The target was a DUF507 domain-containing protein from an Acidobacteriota bacterium.

Target sequence: MRLTSDEIEFLSRKIVKTLVAEGKLEVDSQPRVMGDIMKVITDEMSVEDRLNEEVRAVLMQHAAEMERSNMSYTDMFKMLKKKMAKEKGIIL

Starting nanobody, numbered sequentially along the chain: EVQLQASGGGLVQAGGSLRLSCAASGRYFYLRNMAWFRQAPGKEREFVTAISGIDDSTSYTDSVKGRFTISRDNAKNTVYLEMNSLKPEDTAVYYCATIFLLPGRDSSLEENYAYWGQGTQVTVSS

Computed backbone of the complex, before any changes:
Amino acid sequence: MRLTSDEIEFLSRKIVKTLVAEGKLEVDSQPRVMGDIMKVITDEMSVEDRLNEEVRAVLMQHAAEMERSNMSYTDMFKMLKKKMAKEKGIIL
Amino acid sequence: EVQLQASGGGLVQAGGSLRLSCAASGRYFYLRNMAWFRQAPGKEREFVTAISGIDDSTSYTDSVKGRFTISRDNAKNTVYLEMNSLKPEDTAVYYCATIFLLPGRDSSLEENYAYWGQGTQVTVSS
Repeated sequence: MRLTSDEIEFLSRKIVKTLVAEGKLEVDSQPRVMGDIMKVITDEMSVEDRLNEEVRAVLMQHAAEMERSNMSYTDMFKMLKKKMAKEKGIIL
Repeated sequence: EVQLQASGGGLVQAGGSLRLSCAASGRYFYLRNMAWFRQAPGKEREFVTAISGIDDSTSYTDSVKGRFTISRDNAKNTVYLEMNSLKPEDTAVYYCATIFLLPGRDSSLEENYAYWGQGTQVTVSS
């Protein structure tokens, strides 16, 4: 599931406000902690986007060898992505 | 461009064992189909064994089943051929070969491989 930047900001703000209301976070720390939470969520959501970019690059770099396959580009992309994710420890 | 370096050949008595290695250059070794072929003097090069880059499944020509084992070490960019119970008819130059992904194609056909090593000699004396 992918979140927009607005959704990430909204969730991060809610988390920080809840922590302040519960006395678990000082008000002065709120902007910094909100920024940290937004970064963590953004980084996690971008892992799959970076994987997709690498899969496309691998397909382009090896196009001549892969022309020997009768498999469609879409099927090759899915197969490579699954194998590369497993190798990298990425959960899809 | 992939460069393959085969090694581990030598002279061995019938019934003996050898382990061949094939080191590959380049990135994404774990996505490569790797194979061993062999050529005896005066004969055509023939398929011995292959390991898939997709699911690590293996195939073997009938004459080596139960005696030879292919394996790979992706951290070292290397494929191995463990040869046991060697016979004089196993005497040949052994070549490693590779292709980047070969889904739906016959791994025993040498024309499906893009890069080849120089080979290593295995001689089995009686």

Every structure and every effect on binding described here came from computation, not experiment.

Round 1 changed Y to S at position 28, Y to K at 30, I to V at 54 and F to Y at 100. Binder Y28 had hydrogen-bonded to target E54 and touched V58, Y30 had lain against K83, M84 and E87, and I54 against M79. F100 had nestled among target V58, H62, E65 and M66, with a backbone hydrogen bond to E65. Through these mutations, predicted affinity fell sharply, and the starting design remained the baseline. The variant could not be placed reliably, but disturbing so many nonpolar contacts at once was probably costly.

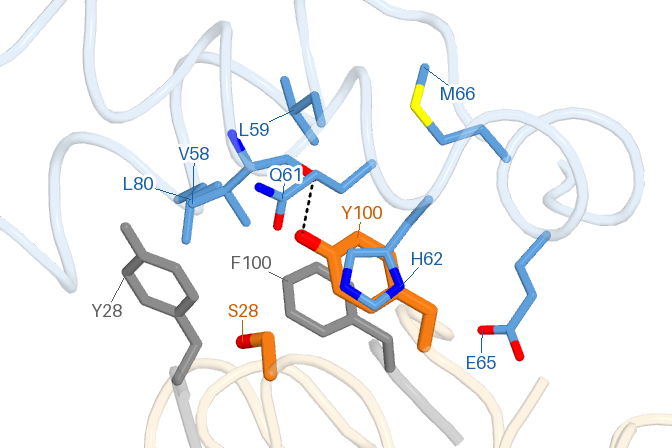
F to Y at 100 and Y to S at 28 near target V58, H62, E65 and M66, with old side chains gray, new ones orange and target residues blue. Throughout, dashed lines are the polar contacts of just the one model drawn; the text counts only contacts that most of the models share.

Round 2 changed E to R at position 111 and Y to G at 113, both in CDR3. E111 had grazed target R68, and Y113 had made a backbone hydrogen bond to it. The variant was predicted to bind more loosely and was dropped. Its pose was uncertain, though a positive charge near R68 or a flexible glycine could have unsettled the loop.

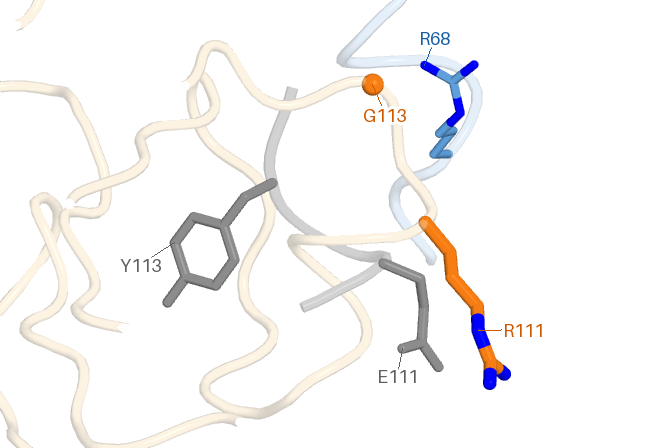
E to R at 111 and Y to G at 113 beside target R68.

Round 3 changed G to A at position 53 in CDR2 and L to I at 101 in CDR3. G53 had made a backbone hydrogen bond to target K83, and L101 had touched L80. The modelled complex bound more tightly, and this variant became the baseline. A53 kept the bond, I101 lay against target M79, and binder L102 gained contact with S69. Both new residues restrict backbone motion, so either may have steadied its loop.

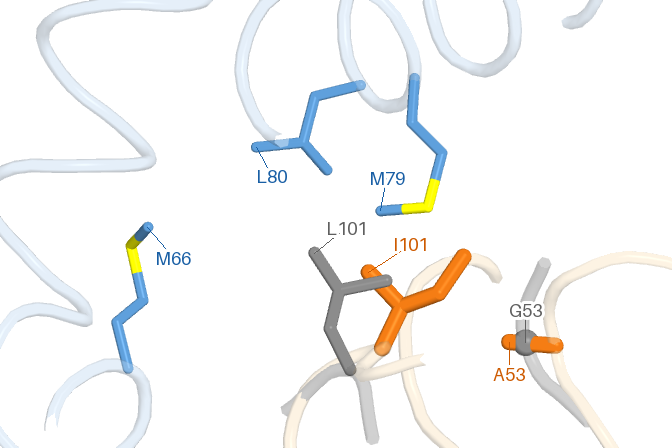
L to I at 101 and G to A at 53, with target M66, M79 and L80.

Round 4 changed I to L at position 99 and Y to I at 115. Both old side chains had rested against target E65, and I99 also against R68. With these introduced, predicted binding weakened, so the baseline stood. Neither replacement held contact, binder A114 also left E65, and binder R105 came near the like-charged target R68. Side-chain shape seemed to matter here, since leucine and isoleucine differ only in branching.

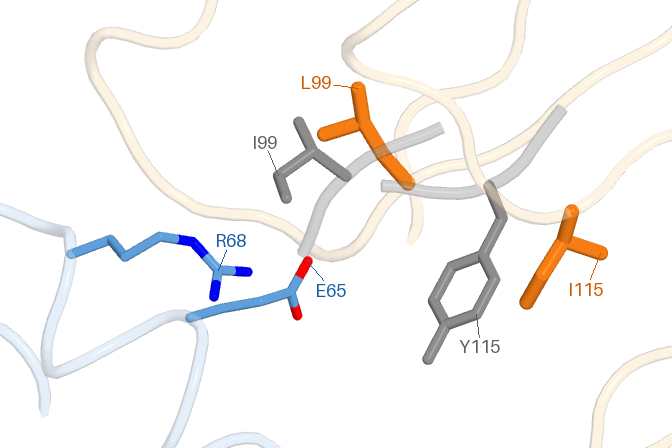
I to L at 99 and Y to I at 115, with target E65 and R68.

Round 5 changed S to L at position 52 in CDR2 and E to P at 110 in CDR3, neither of which had consistently touched the target. The bottom line was improved predicted binding, and both were carried forward. The new residues also stayed clear of the target, so contacts did not explain the gain. Proline may have stiffened CDR3.

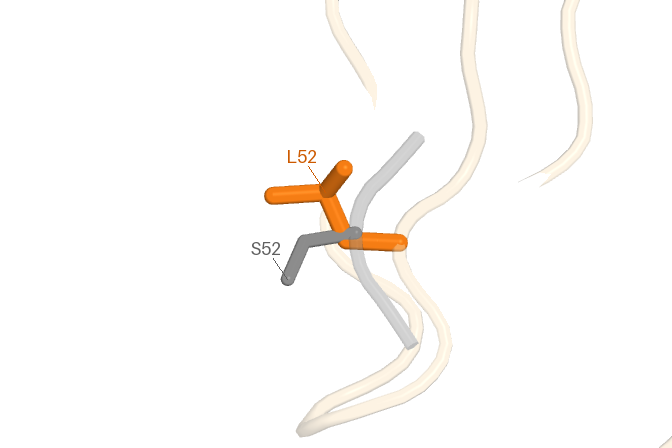
S to L at 52, with no target residue near enough to draw.

Round 6 changed L to P at position 31 in CDR1 and F to L at 100. L31 had lain against target L80, K83 and M84, while F100 had occupied its usual site and also reached L80. Computed affinity dropped steeply, and the pair was discarded. No dependable pose emerged. Proline could have distorted CDR1, and leucine may have underfilled the space left by the ring.

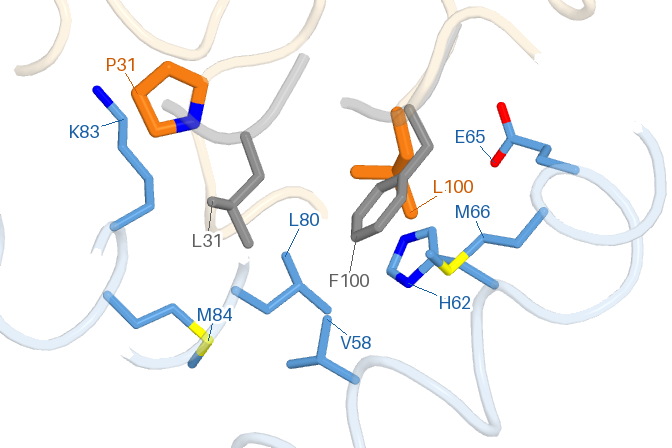
F to L at 100 and L to P at 31, overlaid on the baseline's pose with target V58, H62, E65, M66, L80, K83 and M84.

Round 7 changed R to N at position 27, L to I at 102, R to L at 105 and L to R at 109. In the baseline, R27 had formed a salt bridge with target E54, L102 had touched M66 and S69, and R105 had leaned on R68. L109 had made no lasting contact. The variant was predicted to bind more tightly and became the baseline. I102 kept both partners, while the other new residues sat off the target. The salt bridge was apparently dispensable, and removing a positive charge beside target R68 may have helped.

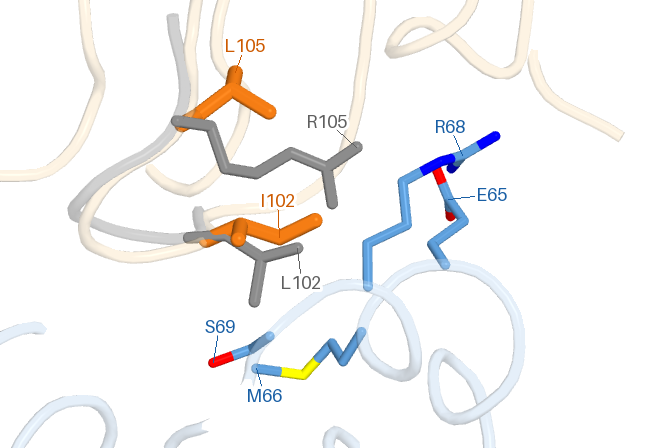
L to I at 102 and R to L at 105, with target E65, M66, R68 and S69.

Round 8 changed A to D at position 53 and I to Y at 99. A53 had held the backbone bond to target K83, and I99 had touched E65 and R68. The modelled complex bound far less tightly and was set aside. D53 kept the bond and added a salt bridge with K83, but Y99 only brushed its partners. Binder I102 gained contact with target E65 and N112 bonded to R68, yet I101 lost M79, and A114 and Y115 lost E65. The new polar contacts apparently could not offset a displaced CDR3.

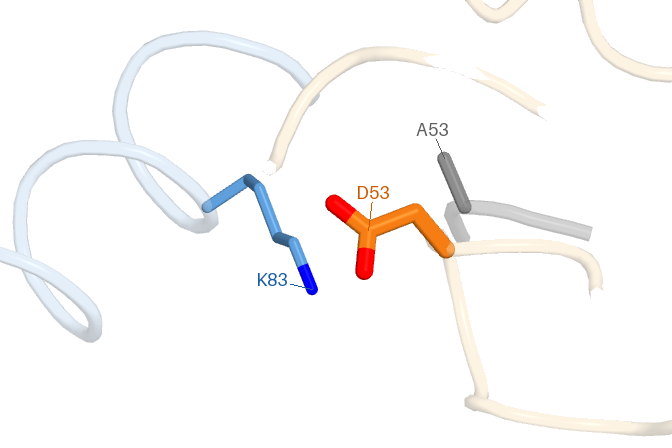
A to D at 53 beside target K83.

Round 9 changed A to R at position 53, I to A at 99, F to Y at 100 and I to L at 101. The old residues had met target K83, the E65 and R68 pair, the patch from V58 to M66, and M79, respectively. With these introduced, predicted binding weakened greatly, and none was kept. The pose was unresolved. Arginine may have been repelled by K83, and the other mutations reshaped the core of the CDR3 contact.

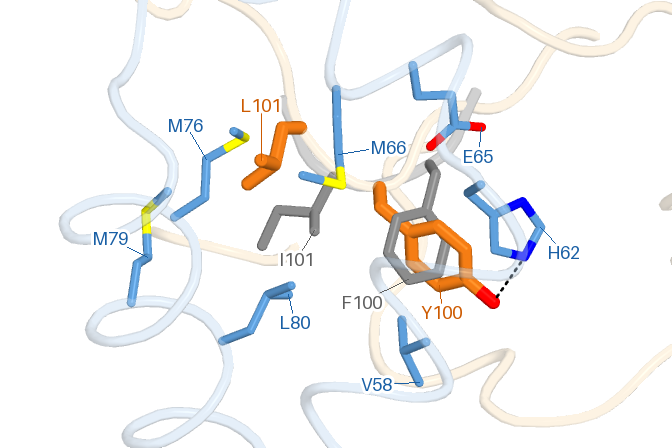
F to Y at 100 and I to L at 101, with target V58, H62, E65, M66, M79 and L80.

Round 10 changed Y to R at position 28, I to L at 99, P to A at 103 and E to Y at 111. Y28 had met target E54 and V58, I99 had touched E65 and R68, P103 had lain against M71 and M79, and E111 had skimmed R68. The result was poorer predicted binding, leaving the baseline unchanged. R28 kept its neighbors and formed a salt bridge with E54, while A103 and Y111 made backbone hydrogen bonds to target S69 and R68. However, position 103 lost both methionines, L99 only grazed E65, and Y115 left it. Lost packing again seemed to outweigh added polar bonds.

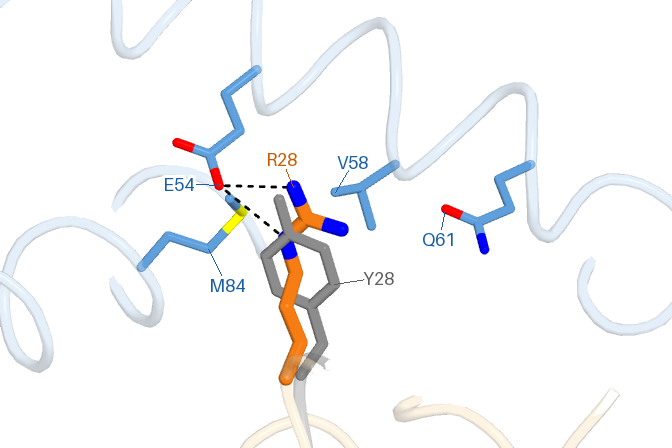
Y to R at 28, with target E54, V58, Q61 and M84.

Round 11 changed R to T at position 32, I to V at 54, I to L at 101 and Y to L at 115. R32 had formed a salt bridge with target E65, Y115 had touched that same residue, and both isoleucines had contacted M79. Predicted affinity fell sharply, and the mutations were rejected. L101 still reached M79, but V54 merely brushed K83, and T32 and L115 lost contact. Binder F100 also lost its hold on target E65, and I102 shifted from M66 to E65. Dismantling the cluster around E65 was a likely cause.

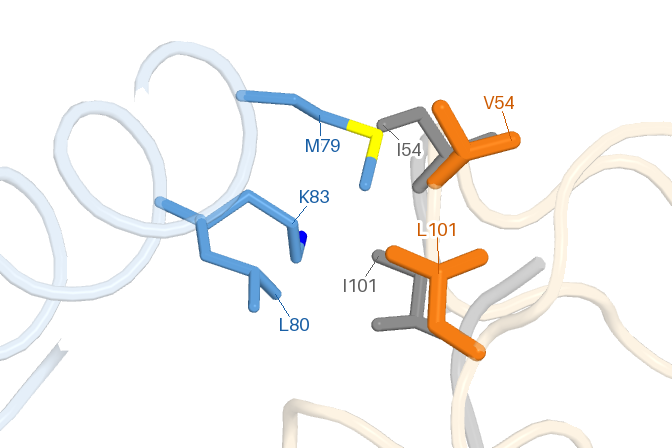
I to L at 101 and I to V at 54, with target M79, L80 and K83.

Round 12 changed A to T at position 53 and I to F at 102. A53 had bonded to target K83, and I102 had touched M66 and S69. The variant was expected to bind more loosely and was not retained. T53 preserved the bond, and F102 extended its reach to target E65 and M76. Contacts did not explain the decline, although either larger side chain might have introduced strain.

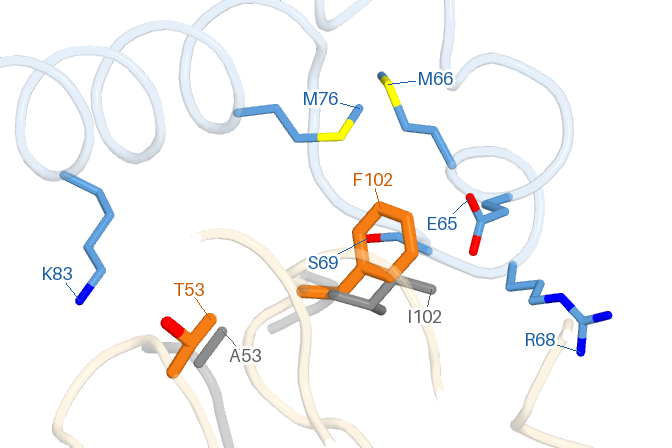
I to F at 102 and A to T at 53, with target E65, M66, S69, M76 and K83.

Round 13 changed I to V at position 99 and F to E at 100. Both old residues had touched target E65, with I99 also reaching R68 and F100 reaching V58, H62 and M66. The modelled complex bound much less tightly than the baseline, which was kept. No trustworthy pose was found. Glutamate probably suited the site poorly, bringing negative charge into a partly nonpolar patch next to E65.

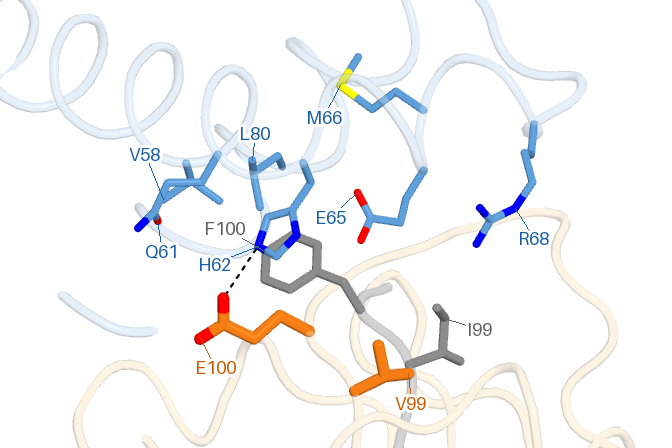
F to E at 100 and I to V at 99, with target V58, H62, E65, M66 and R68.

Round 14 changed Y to H at position 30 and F to E at 100. Y30 had rested against target M84 and E87, and F100 had filled the patch beside E65. With this pair, predicted binding weakened greatly, and the baseline stayed. The pose was again uncertain. Sharing E100 with the previous round made that residue the likelier cause, though the smaller, more polar H30 could have contributed.

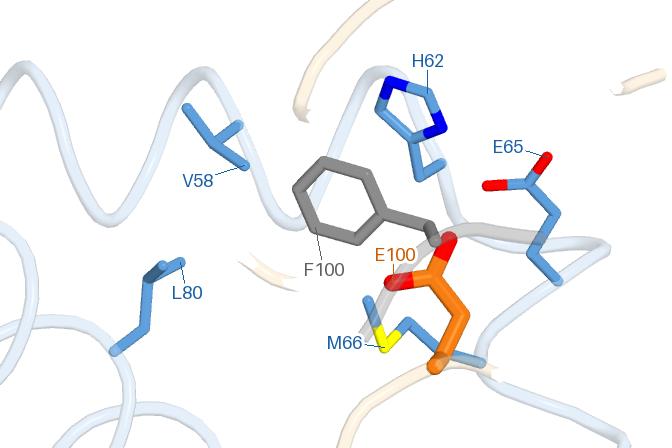
F to E at 100, with target V58, H62, E65, M66 and L80.

Round 15 changed I to L at positions 101 and 102, R to L at 109 and P to E at 110, restoring the starting residues. I101 had touched target M79, I102 had touched M66 and S69, and the other two had no regular partners. The net effect was poorer predicted binding, so the reversions were dropped. Both leucines kept those contacts, L102 added target M76, and L109 and E110 stayed away. Contacts offered no explanation, but isoleucine and proline may have held the loop's shape better.

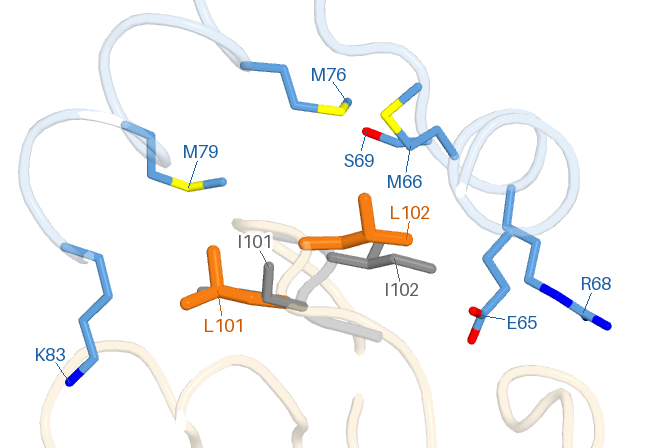
I to L at 102 and 101, with target M66, S69, M76 and M79.

Round 16 changed Y to S at position 30, L to V at 31, F to L at 100 and Y to A at 115. Y30 and L31 had covered the target helix from L80 to E87, while F100 and Y115 had lain against the helix bearing E65. Computed affinity fell steeply, and the variant was discarded. It could not be positioned with confidence. Every replacement was smaller, which probably removed packing from both helices.

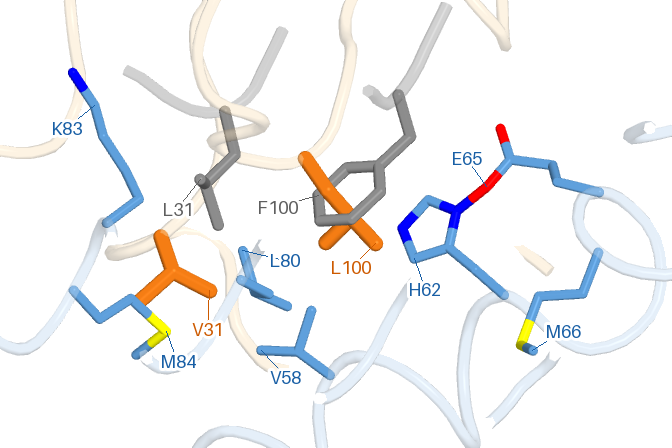
F to L at 100 and L to V at 31, with target V58, H62, E65, M66, L80, K83 and M84.

Round 17 changed F to Y at position 100 and A to V at 114. Both old residues had touched target E65, and F100 also V58, H62 and M66. The variant was predicted to bind far more loosely and was not adopted. V114 still met E65, and Y100 kept its backbone bond and all its neighbors except V58. That small loss hardly explained so large a drop, but a buried hydroxyl or crowding by valine might have.

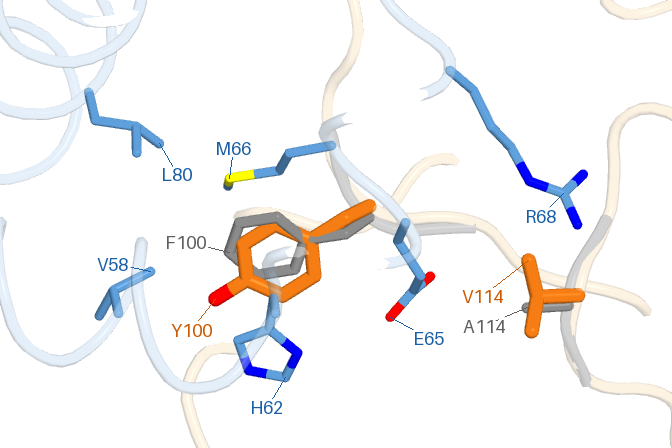
F to Y at 100 and A to V at 114, with target V58, H62, E65, M66 and R68.

The best design overall was the round 7 baseline, which combined the mutations of rounds 3, 5 and 7. It was predicted to bind far better than the start, with moderate confidence in its modelled interface.

Final sequence: EVQLQASGGGLVQAGGSLRLSCAASGNYFYLRNMAWFRQAPGKEREFVTAILAIDDSTSYTDSVKGRFTISRDNAKNTVYLEMNSLKPEDTAVYYCATIFIIPGLDSSRPENYAYWGQGTQVTVSS

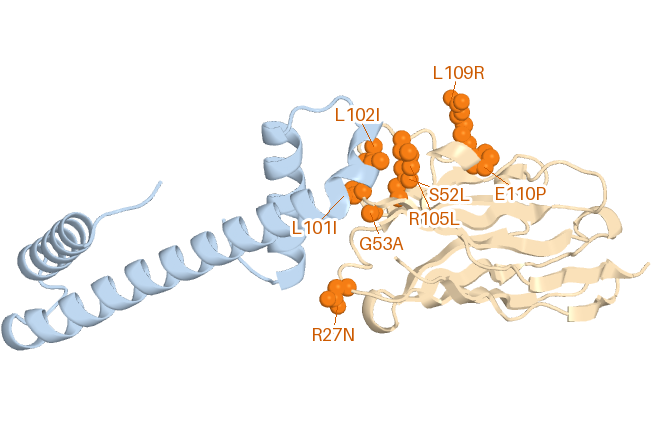
The whole final complex, with the target pale blue, the binder pale orange and side chains that differ from the start as orange spheres.

The predictions favored a binder that laid well-fitted, mostly nonpolar side chains across the target's helices. At the center, binder F100 met target V58, H62, E65 and M66, while R32 supplied a positive charge for E65 and I99, A114 and Y115 surrounded it. Binder I54, I101, I102 and P103 covered target M66, M71 and M79. In CDR1, aromatic Y28 and Y30 and aliphatic L31 engaged target E54 and V58 and the stretch from L80 to E87. A small alanine suited binder position 53, whose backbone bonded to target K83.

Because mutations always came in groups, no single preference was isolated. Still, every variant replacing F100 or I99 had weaker predicted binding, as did those enlarging A53 or shrinking the CDR1 contact residues. The predictions argued against trading packing for salt bridges or adding bulk just to gain contacts, and probably against positive charge beside target R68. They favored preserving the core and making modest changes around it, including at loop positions that did not touch the target.